# Editing a minibinder against a DUF1653 domain-containing protein

Target, DUF1653 domain-containing protein: MSLQRGIYQHYKGNLYQVFSVAKHSETEEELVVYQCLYGDYSTWVRPLEMFTETLKMADGSIVPRFKLIQST

Starting binder: GLKRRRTVVYVKTKINGKPLEREFSSDGRIVINGKSYSSLVPINPDKVIEREREMAALNPEITDLEITVREEEDEQ

The two are predicted to dock like this:
């Protein structure tokens, strides 16, 4: 399924803007294309499964690694 | 009062016709939809300007890009 385009907040607080999901030309792995909204404002890719994963925090709560805060 | 200078980059744009307005301060403050966030790493204003222009040029769904830069002082 496609990922909602928008601005996401990493569970540690930093913001990222997701532009698209691309496919790796050799492996066909889906990669989220996102921009760091801090520092050098750089653009990165991350496997879709790793971008959409949830985490179990020390207090037992389940949180998304990246939470959508504003759709675009 | 104390004064601290910062560069604020205001980025107004539309994505698929939907307005998106953001502010990026060199001290790490970010405003999206009137809500403030802080980054762990200070934002480089020149990179915001450069990359926002690059993204708009490469992505036809991004329209009406308007970038404004202000030098501001924090009075408190």
């Amino acid at each position: 399924m496609s990922l909602q385009r928008g601005i996401y907040q990493h569970y540690k607080g930093n913001l990222y803007q997701v532009f698209s999901v691309a496919k790796h030309s050799e492996t066909e792995e889906e990669l989220v294309v996102y921009q760091c909204l801090y520092g050098d404002y750089s653009t990165w890719v991350r496997p879709l499964e790793m971008f959409t994963e949830t985490l179990k925090m020390a207090d037992g709560s389940i949180v998304p690694r990246f939470k959508l805060i504003q759709s675009t | 009062g104390l004064k601290r200078r910062r560069t604020v980059v205001y980025v107004k744009t539309k994505i698929n016709g939907k307005p998106l307005e953001r502010e990026f301060s060199s001290d790490g403050r970010i405003v999206i939809n009137g809500k403030s966030y802080s980054s762990l790493v200070p934002i480089n204003p020149d990179k915001v300007i450069e990359r926002e222009r690059e993204m708009a040029a490469l992505n036809p769904e991004i329209t009406d890009l308007e970038i404004t830069v202000r030098e501001e002082e924090d009075e408190q």

Every structure and binding effect described here was computed, not measured.

## Round 1

Once the edits Ile15 to Gly and Tyr37 to Leu were in the binder, predicted affinity was far lower than for the starting design. Ile15, on strand 1, had rested against target Thr72, and Tyr37, on strand 4, against target Leu15 and Ile69. The variant could not be placed reliably, so its contacts were unknown. Both edits removed packing surface, a plausible cause, but their effects were not separated here.

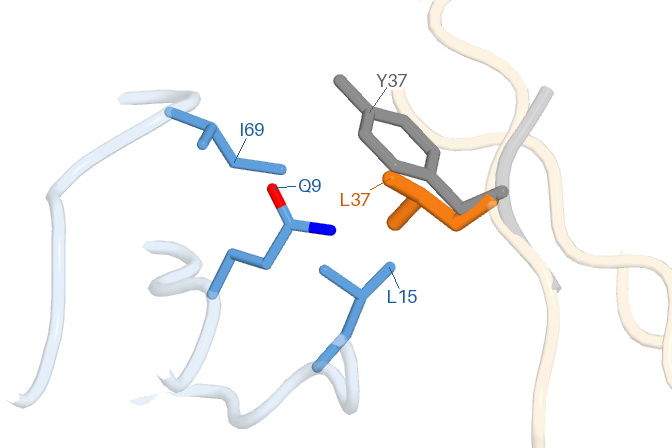
Binder Tyr37 to Leu, overlaid on the earlier pose, with the old side chain gray, the new one orange, and target Gln9, Leu15 and Ile69 blue. Dashes in these pictures mark polar contacts in a single prediction; the description keeps to bonds found in a majority of the models.

## Round 2

Binder Lys18 to Leu with Ile43 to Phe, against the starting design: predicted binding was far worse. Lys18, on strand 2, had hydrogen-bonded to the backbone and side chain of target Ser71, while loop residue Ile43 had leaned on target Tyr38. No dependable complex emerged. Leucine's side chain cannot form hydrogen bonds, and phenylalanine may have crowded the loop, so either edit could have been responsible.

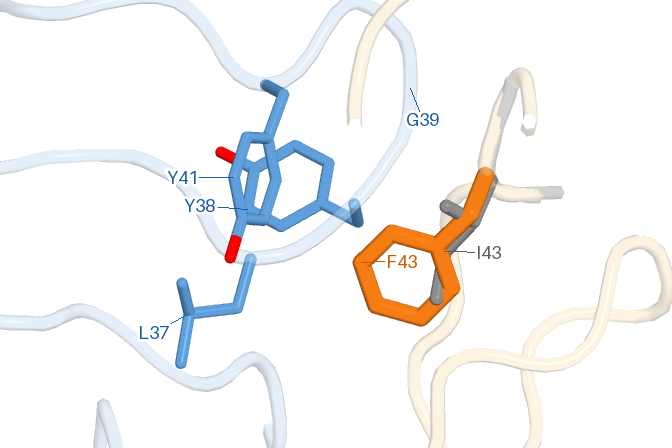
Binder Ile43 to Phe, overlaid on the earlier pose, with target Leu37, Tyr38, Gly39 and Tyr41.

## Round 3

With binder Asn16 to Gly and Arg22 to Lys, modelled engagement of the target intensified greatly over the start. Loop residue Asn16 had only grazed target Arg5 and Thr72, and glycine just brushed Arg5. On strand 2, Lys22 kept arginine's hydrogen bond to target Gln17 and added one to target Tyr41. Binder Ile15 and Ile62 gained packing against target Arg5 and Phe19, respectively, while binder Ile30 left target Leu37 and binder Ile32 left target Ile7.

Lysine may have fitted better between its partners, or glycine may have relaxed the loop; neither was tested alone. Both edits were carried forward in the best design so far.

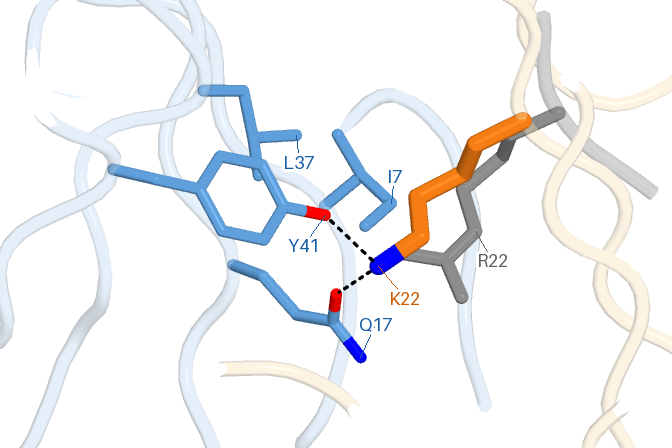
Binder Arg22 to Lys, with target Ile7, Gln17, Leu37 and Tyr41.

## Round 4

After binder Ile43 to Asn, predicted affinity fell far below that of the best design so far. Packing against target Tyr38 gave way to a hydrogen bond with target Tyr41. Binder Pro42 and Asn44 lost their backbone bonds to target Gly39, and binder Lys22 lost its bond to target Tyr41. Some new packing elsewhere did not compensate. The nonpolar side chain had probably helped hold the loop in position for backbone pairing.

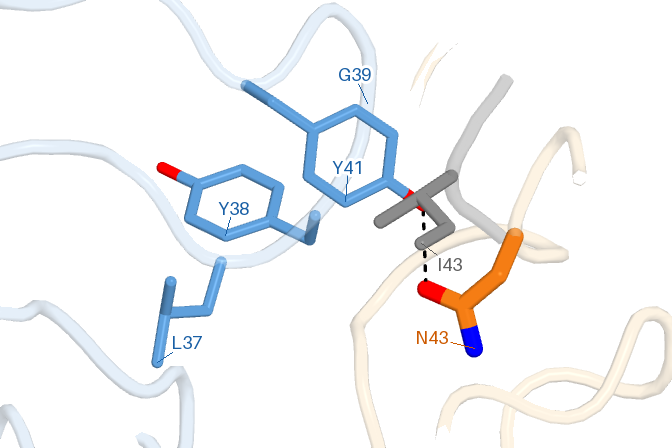
Binder Ile43 to Asn, with target Leu37, Tyr38, Gly39 and Tyr41.

## Round 5

Binder Ile15 to Tyr, against the best design so far: computed binding was far worse. Isoleucine had lain against target Arg5 and Thr72, whereas the variant had no trustworthy placement. The larger ring may have been hard to accommodate, though no contacts were available to confirm this.

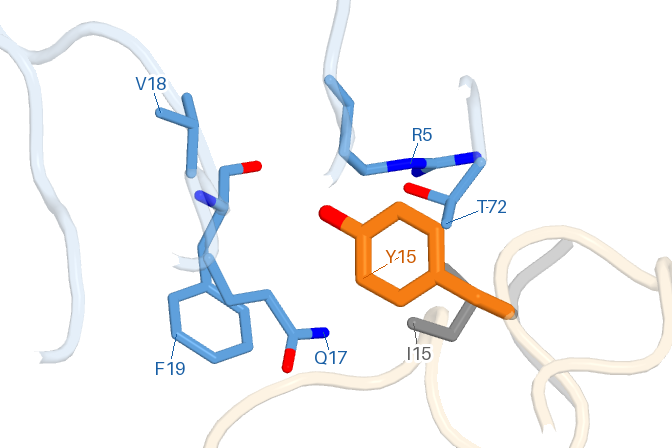
Binder Ile15 to Tyr, overlaid on the earlier pose, with target Arg5, Gln17, Phe19 and Thr72.

## Round 6

With binder Met55 to Asp, predicted engagement waned relative to the best design so far. On the helix, methionine had covered target Phe19; aspartate instead hydrogen-bonded to target Gln35. Binder Ile62 also left target Phe19 and binder Arg51 left target Ser42, although binder Leu40 gained contact with target Asn14. A short, charged side chain seemed a poor exchange for nonpolar cover over an aromatic ring.

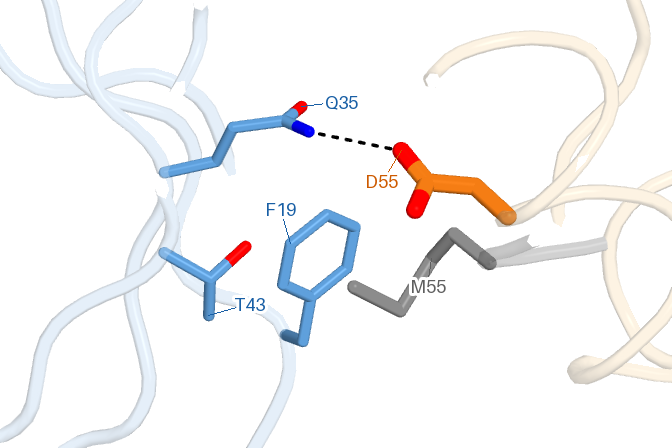
Binder Met55 to Asp, with target Phe19, Gln35 and Thr43.

## Round 7

Once the binder carried Lys22 to Met and Val41 to Glu, expected affinity was lower than for the best design so far. Methionine gave up the hydrogen bonds to target Gln17 and Tyr41 and only skimmed that surface. In the binder loop, Glu41 still touched target Tyr38 but lacked valine's backbone bond to target Gly39. Either loss could have mattered, as could the added negative charge on a loop facing target Asp40.

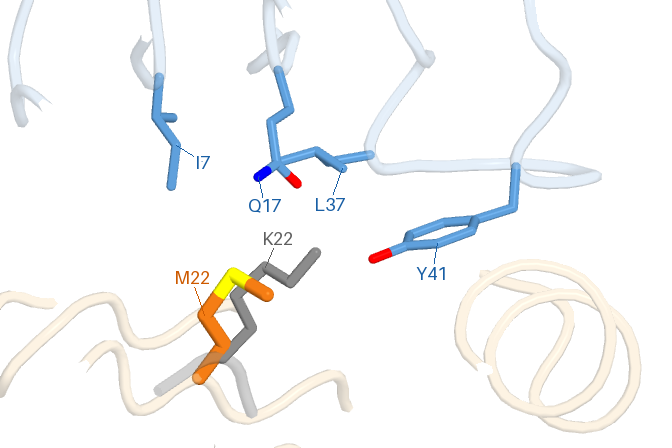
Binder Lys22 to Met, with target Ile7, Gln17, Leu37 and Tyr41.

## Round 8

Binder Ile43 to Val, against the best design so far: predicted binding was better. Isoleucine had packed against target Tyr38 alone, while valine reached both Tyr38 and Tyr41 of the target. Still branched and nonpolar but one carbon smaller, it probably settled more closely against the rings. The edit was carried forward alongside Gly16 and Lys22.

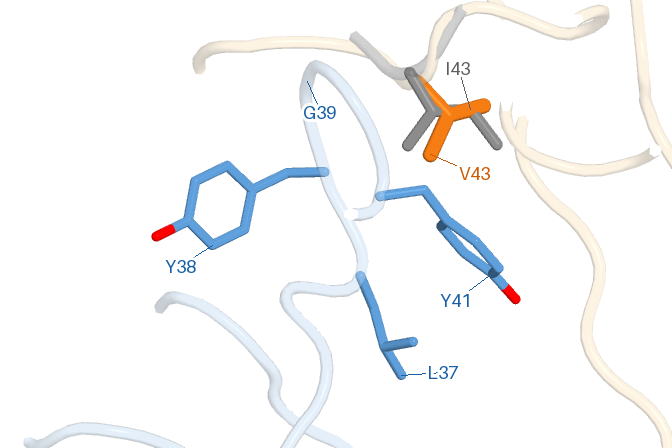
Binder Ile43 to Val, with target Leu37, Tyr38, Gly39 and Tyr41.

## Round 9

With binder Val48 to Trp, modelled engagement waned sharply from that of the best design so far. This helix position contacted target Tyr41 before and after. However, binder Lys22 lost its hydrogen bond to that tyrosine, and binder Val41 and Pro42 lost their backbone bonds to target Gly39, with Val41 now resting on target Tyr38. The bulky indole apparently kept its own contact by displacing its neighbours.

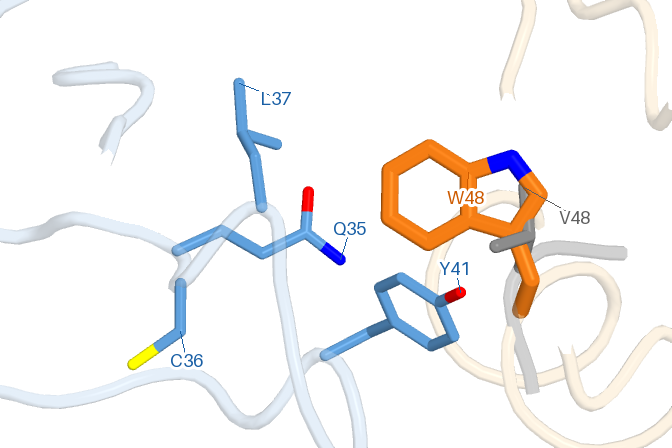
Binder Val48 to Trp, with target Gln35, Cys36, Leu37 and Tyr41.

## Round 10

When binder Tyr37 to Leu was introduced alone, predicted affinity was far lower than for the best design so far. Tyrosine had spanned target Leu15 and Ile69, and the leucine variant found no reliable binding arrangement. This suggested that hydrophobicity alone was insufficient here. The edit might also have accounted for round 1, leaving the effect of binder Gly15 unresolved.

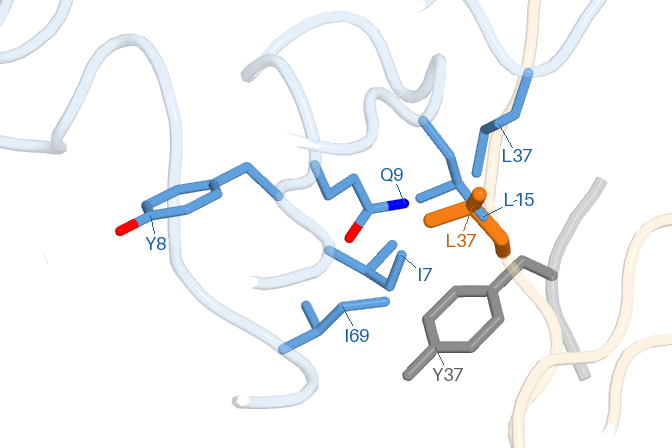
Binder Tyr37 to Leu, overlaid on the earlier pose, with target Ile7, Gln9, Leu15 and Ile69.

## Round 11

Binder Glu52 to Trp, against the best design so far: computed binding was far worse. From the helix, glutamate had both packed against and hydrogen-bonded to target Tyr41. The variant's placement was too uncertain to interpret. Tryptophan removed a hydrogen-bond acceptor and added bulk, either of which might have disturbed the site around that tyrosine.

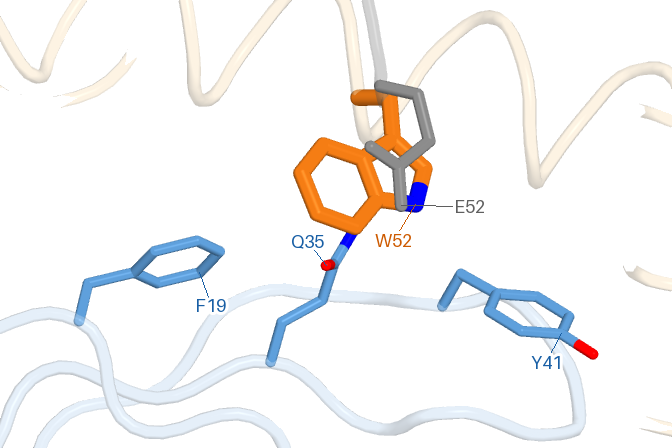
Binder Glu52 to Trp, with target Phe19, Gln35 and Tyr41.

## Round 12

With binder Val43 to Asn and Val48 to Ile, predicted engagement dropped far below that of the best design so far. Asn43 touched and hydrogen-bonded to target Tyr41 but gave up target Tyr38, while Ile48 retained packing against target Tyr41. The bonds from binder Lys22 to target Tyr41 and binder Val41 to target Gly39 disappeared. The resemblance to round 4 pointed toward asparagine, but a cost from isoleucine could not be excluded.

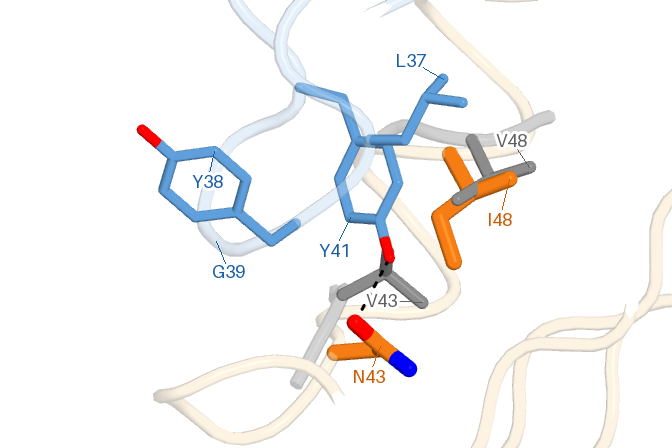
Binder Val43 to Asn and Val48 to Ile, with target Leu37, Tyr38, Gly39 and Tyr41.

## Round 13

Once Ser39 to Gln and Val43 to Thr were in the binder loop, expected affinity was lower than for the best design so far. Gln39 traded serine's hydrogen bond with target Asn14 for bonds to the backbone of target Leu15 and Leu37, plus packing against target Leu15 and Tyr38. Thr43 stayed against target Tyr38 and Tyr41 and also bonded to the target Leu37 backbone.

Binder Val41, however, lost its backbone bond to target Gly39. That loss, or the cost of burying polar groups, may have outweighed the additions; neither edit was isolated.

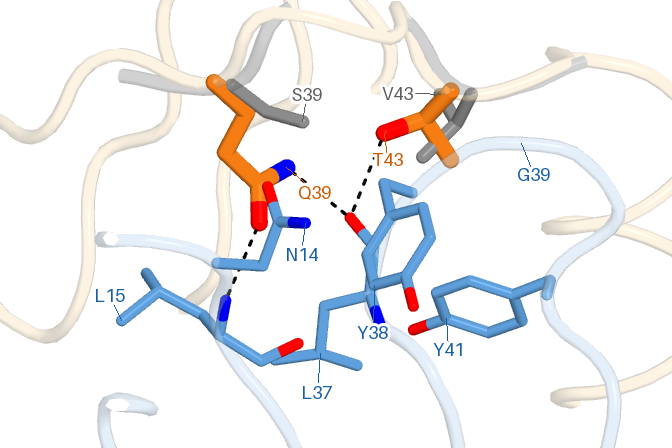
Binder Ser39 to Gln and Val43 to Thr, with target Asn14, Leu15, Leu37, Tyr38 and Tyr41.

## Round 14

Binder Lys47 to Arg, against the best design so far: predicted binding was about equivalent. Both side chains reached from the helix to lie against target Asp40. Being long and positively charged, they presumably suited this acidic neighbour similarly. Lysine was retained.

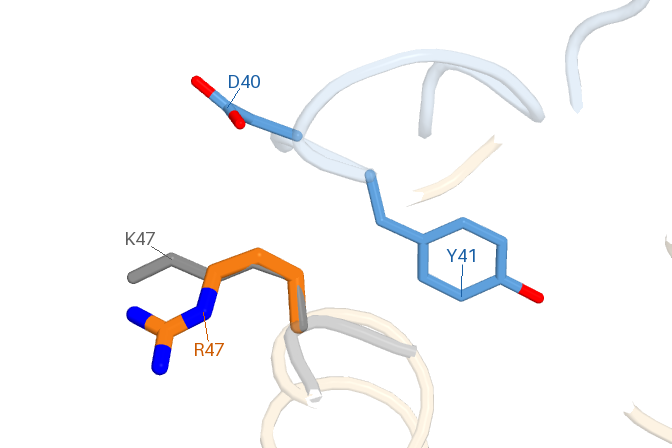
Binder Lys47 to Arg, with target Asp40 and Tyr41.

## Round 15

With binder Ile30 to Trp and Val41 to Tyr, modelled engagement weakened relative to the best design so far. On strand 3, Trp30 kept isoleucine's contact with target Leu15, extended to target Leu37 and Tyr38, and hydrogen-bonded to the Leu37 backbone. The binder's new tyrosine met target Asn14 and Tyr38 but lacked valine's backbone bond to target Gly39. Broader contact perhaps failed to offset disturbed loop pairing, though each edit's share was unknown.

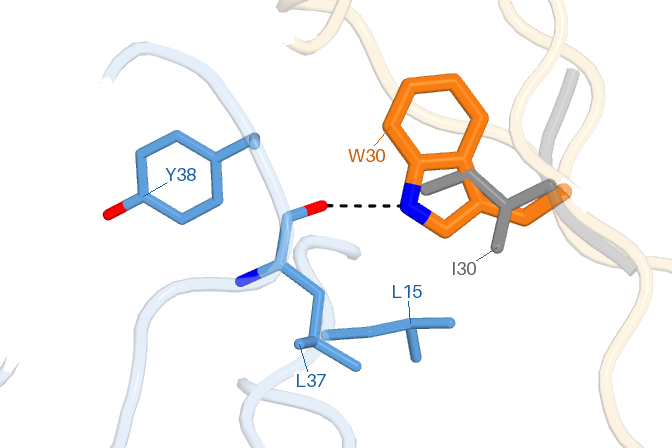
Binder Ile30 to Trp, with target Leu15, Leu37 and Tyr38.

## Round 16

After binder Tyr37 to Phe, predicted affinity was far lower than for the best design so far. The ring still lay against target Leu15 and Ile69, but binder Leu20 lost contact with target Ile7, and binder Ile32 with target Leu15. Tyrosine's hydroxyl had shown no hydrogen bond to the target, so the contacts did not readily explain so large a drop.

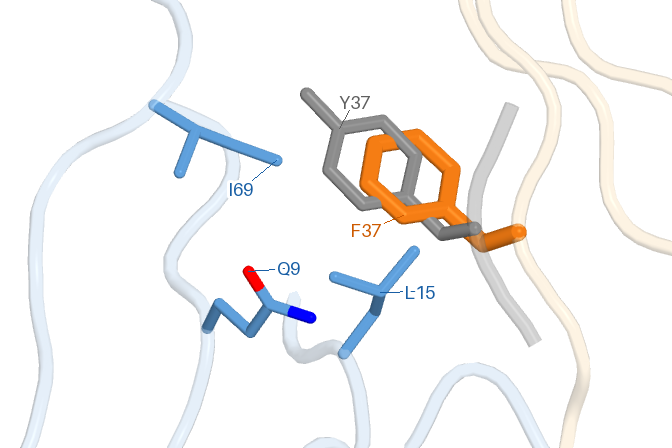
Binder Tyr37 to Phe, with target Gln9, Leu15 and Ile69.

## Final design

The best design overall came from round 8 and carried Asn16 to Gly, Arg22 to Lys and Ile43 to Val. It was predicted to bind far better than the start, with a confidently modelled interface.

Final binder: GLKRRRTVVYVKTKIGGKPLEKEFSSDGRIVINGKSYSSLVPVNPDKVIEREREMAALNPEITDLEITVREEEDEQ

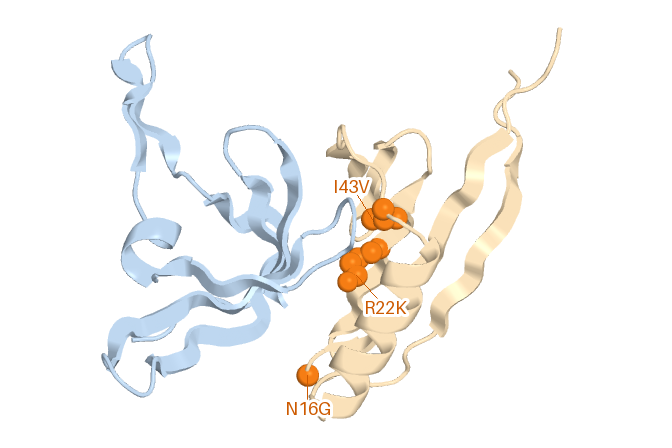
The whole final complex, with the target pale blue, the binder pale orange, and side chains that differ from the start as orange spheres.

## What this target wants from a binder

The predictions favored a close fit around the target loop from Tyr38 to Tyr41. That meant small, nonpolar valines at binder positions 43 and 48, hydrogen-bonding side chains at binder Lys22 and Glu52, and backbone pairing of binder Val41, Pro42 and Asn44 with target Gly39. The gain with Lys22 was seen only together with Gly16. Either lysine or arginine served at binder position 47, beside target Asp40.

Elsewhere, they favored keeping binder Tyr37 over target Leu15 and Ile69, where neither leucine nor phenylalanine could replace it, nonpolar Met55 against target Phe19, and compact Ile15 against target Arg5 and Thr72. They disfavored large aromatics at binder positions 15, 48 and 52, asparagine at 43, aspartate at 55, and extra contacts acquired at the expense of backbone pairing with target Gly39.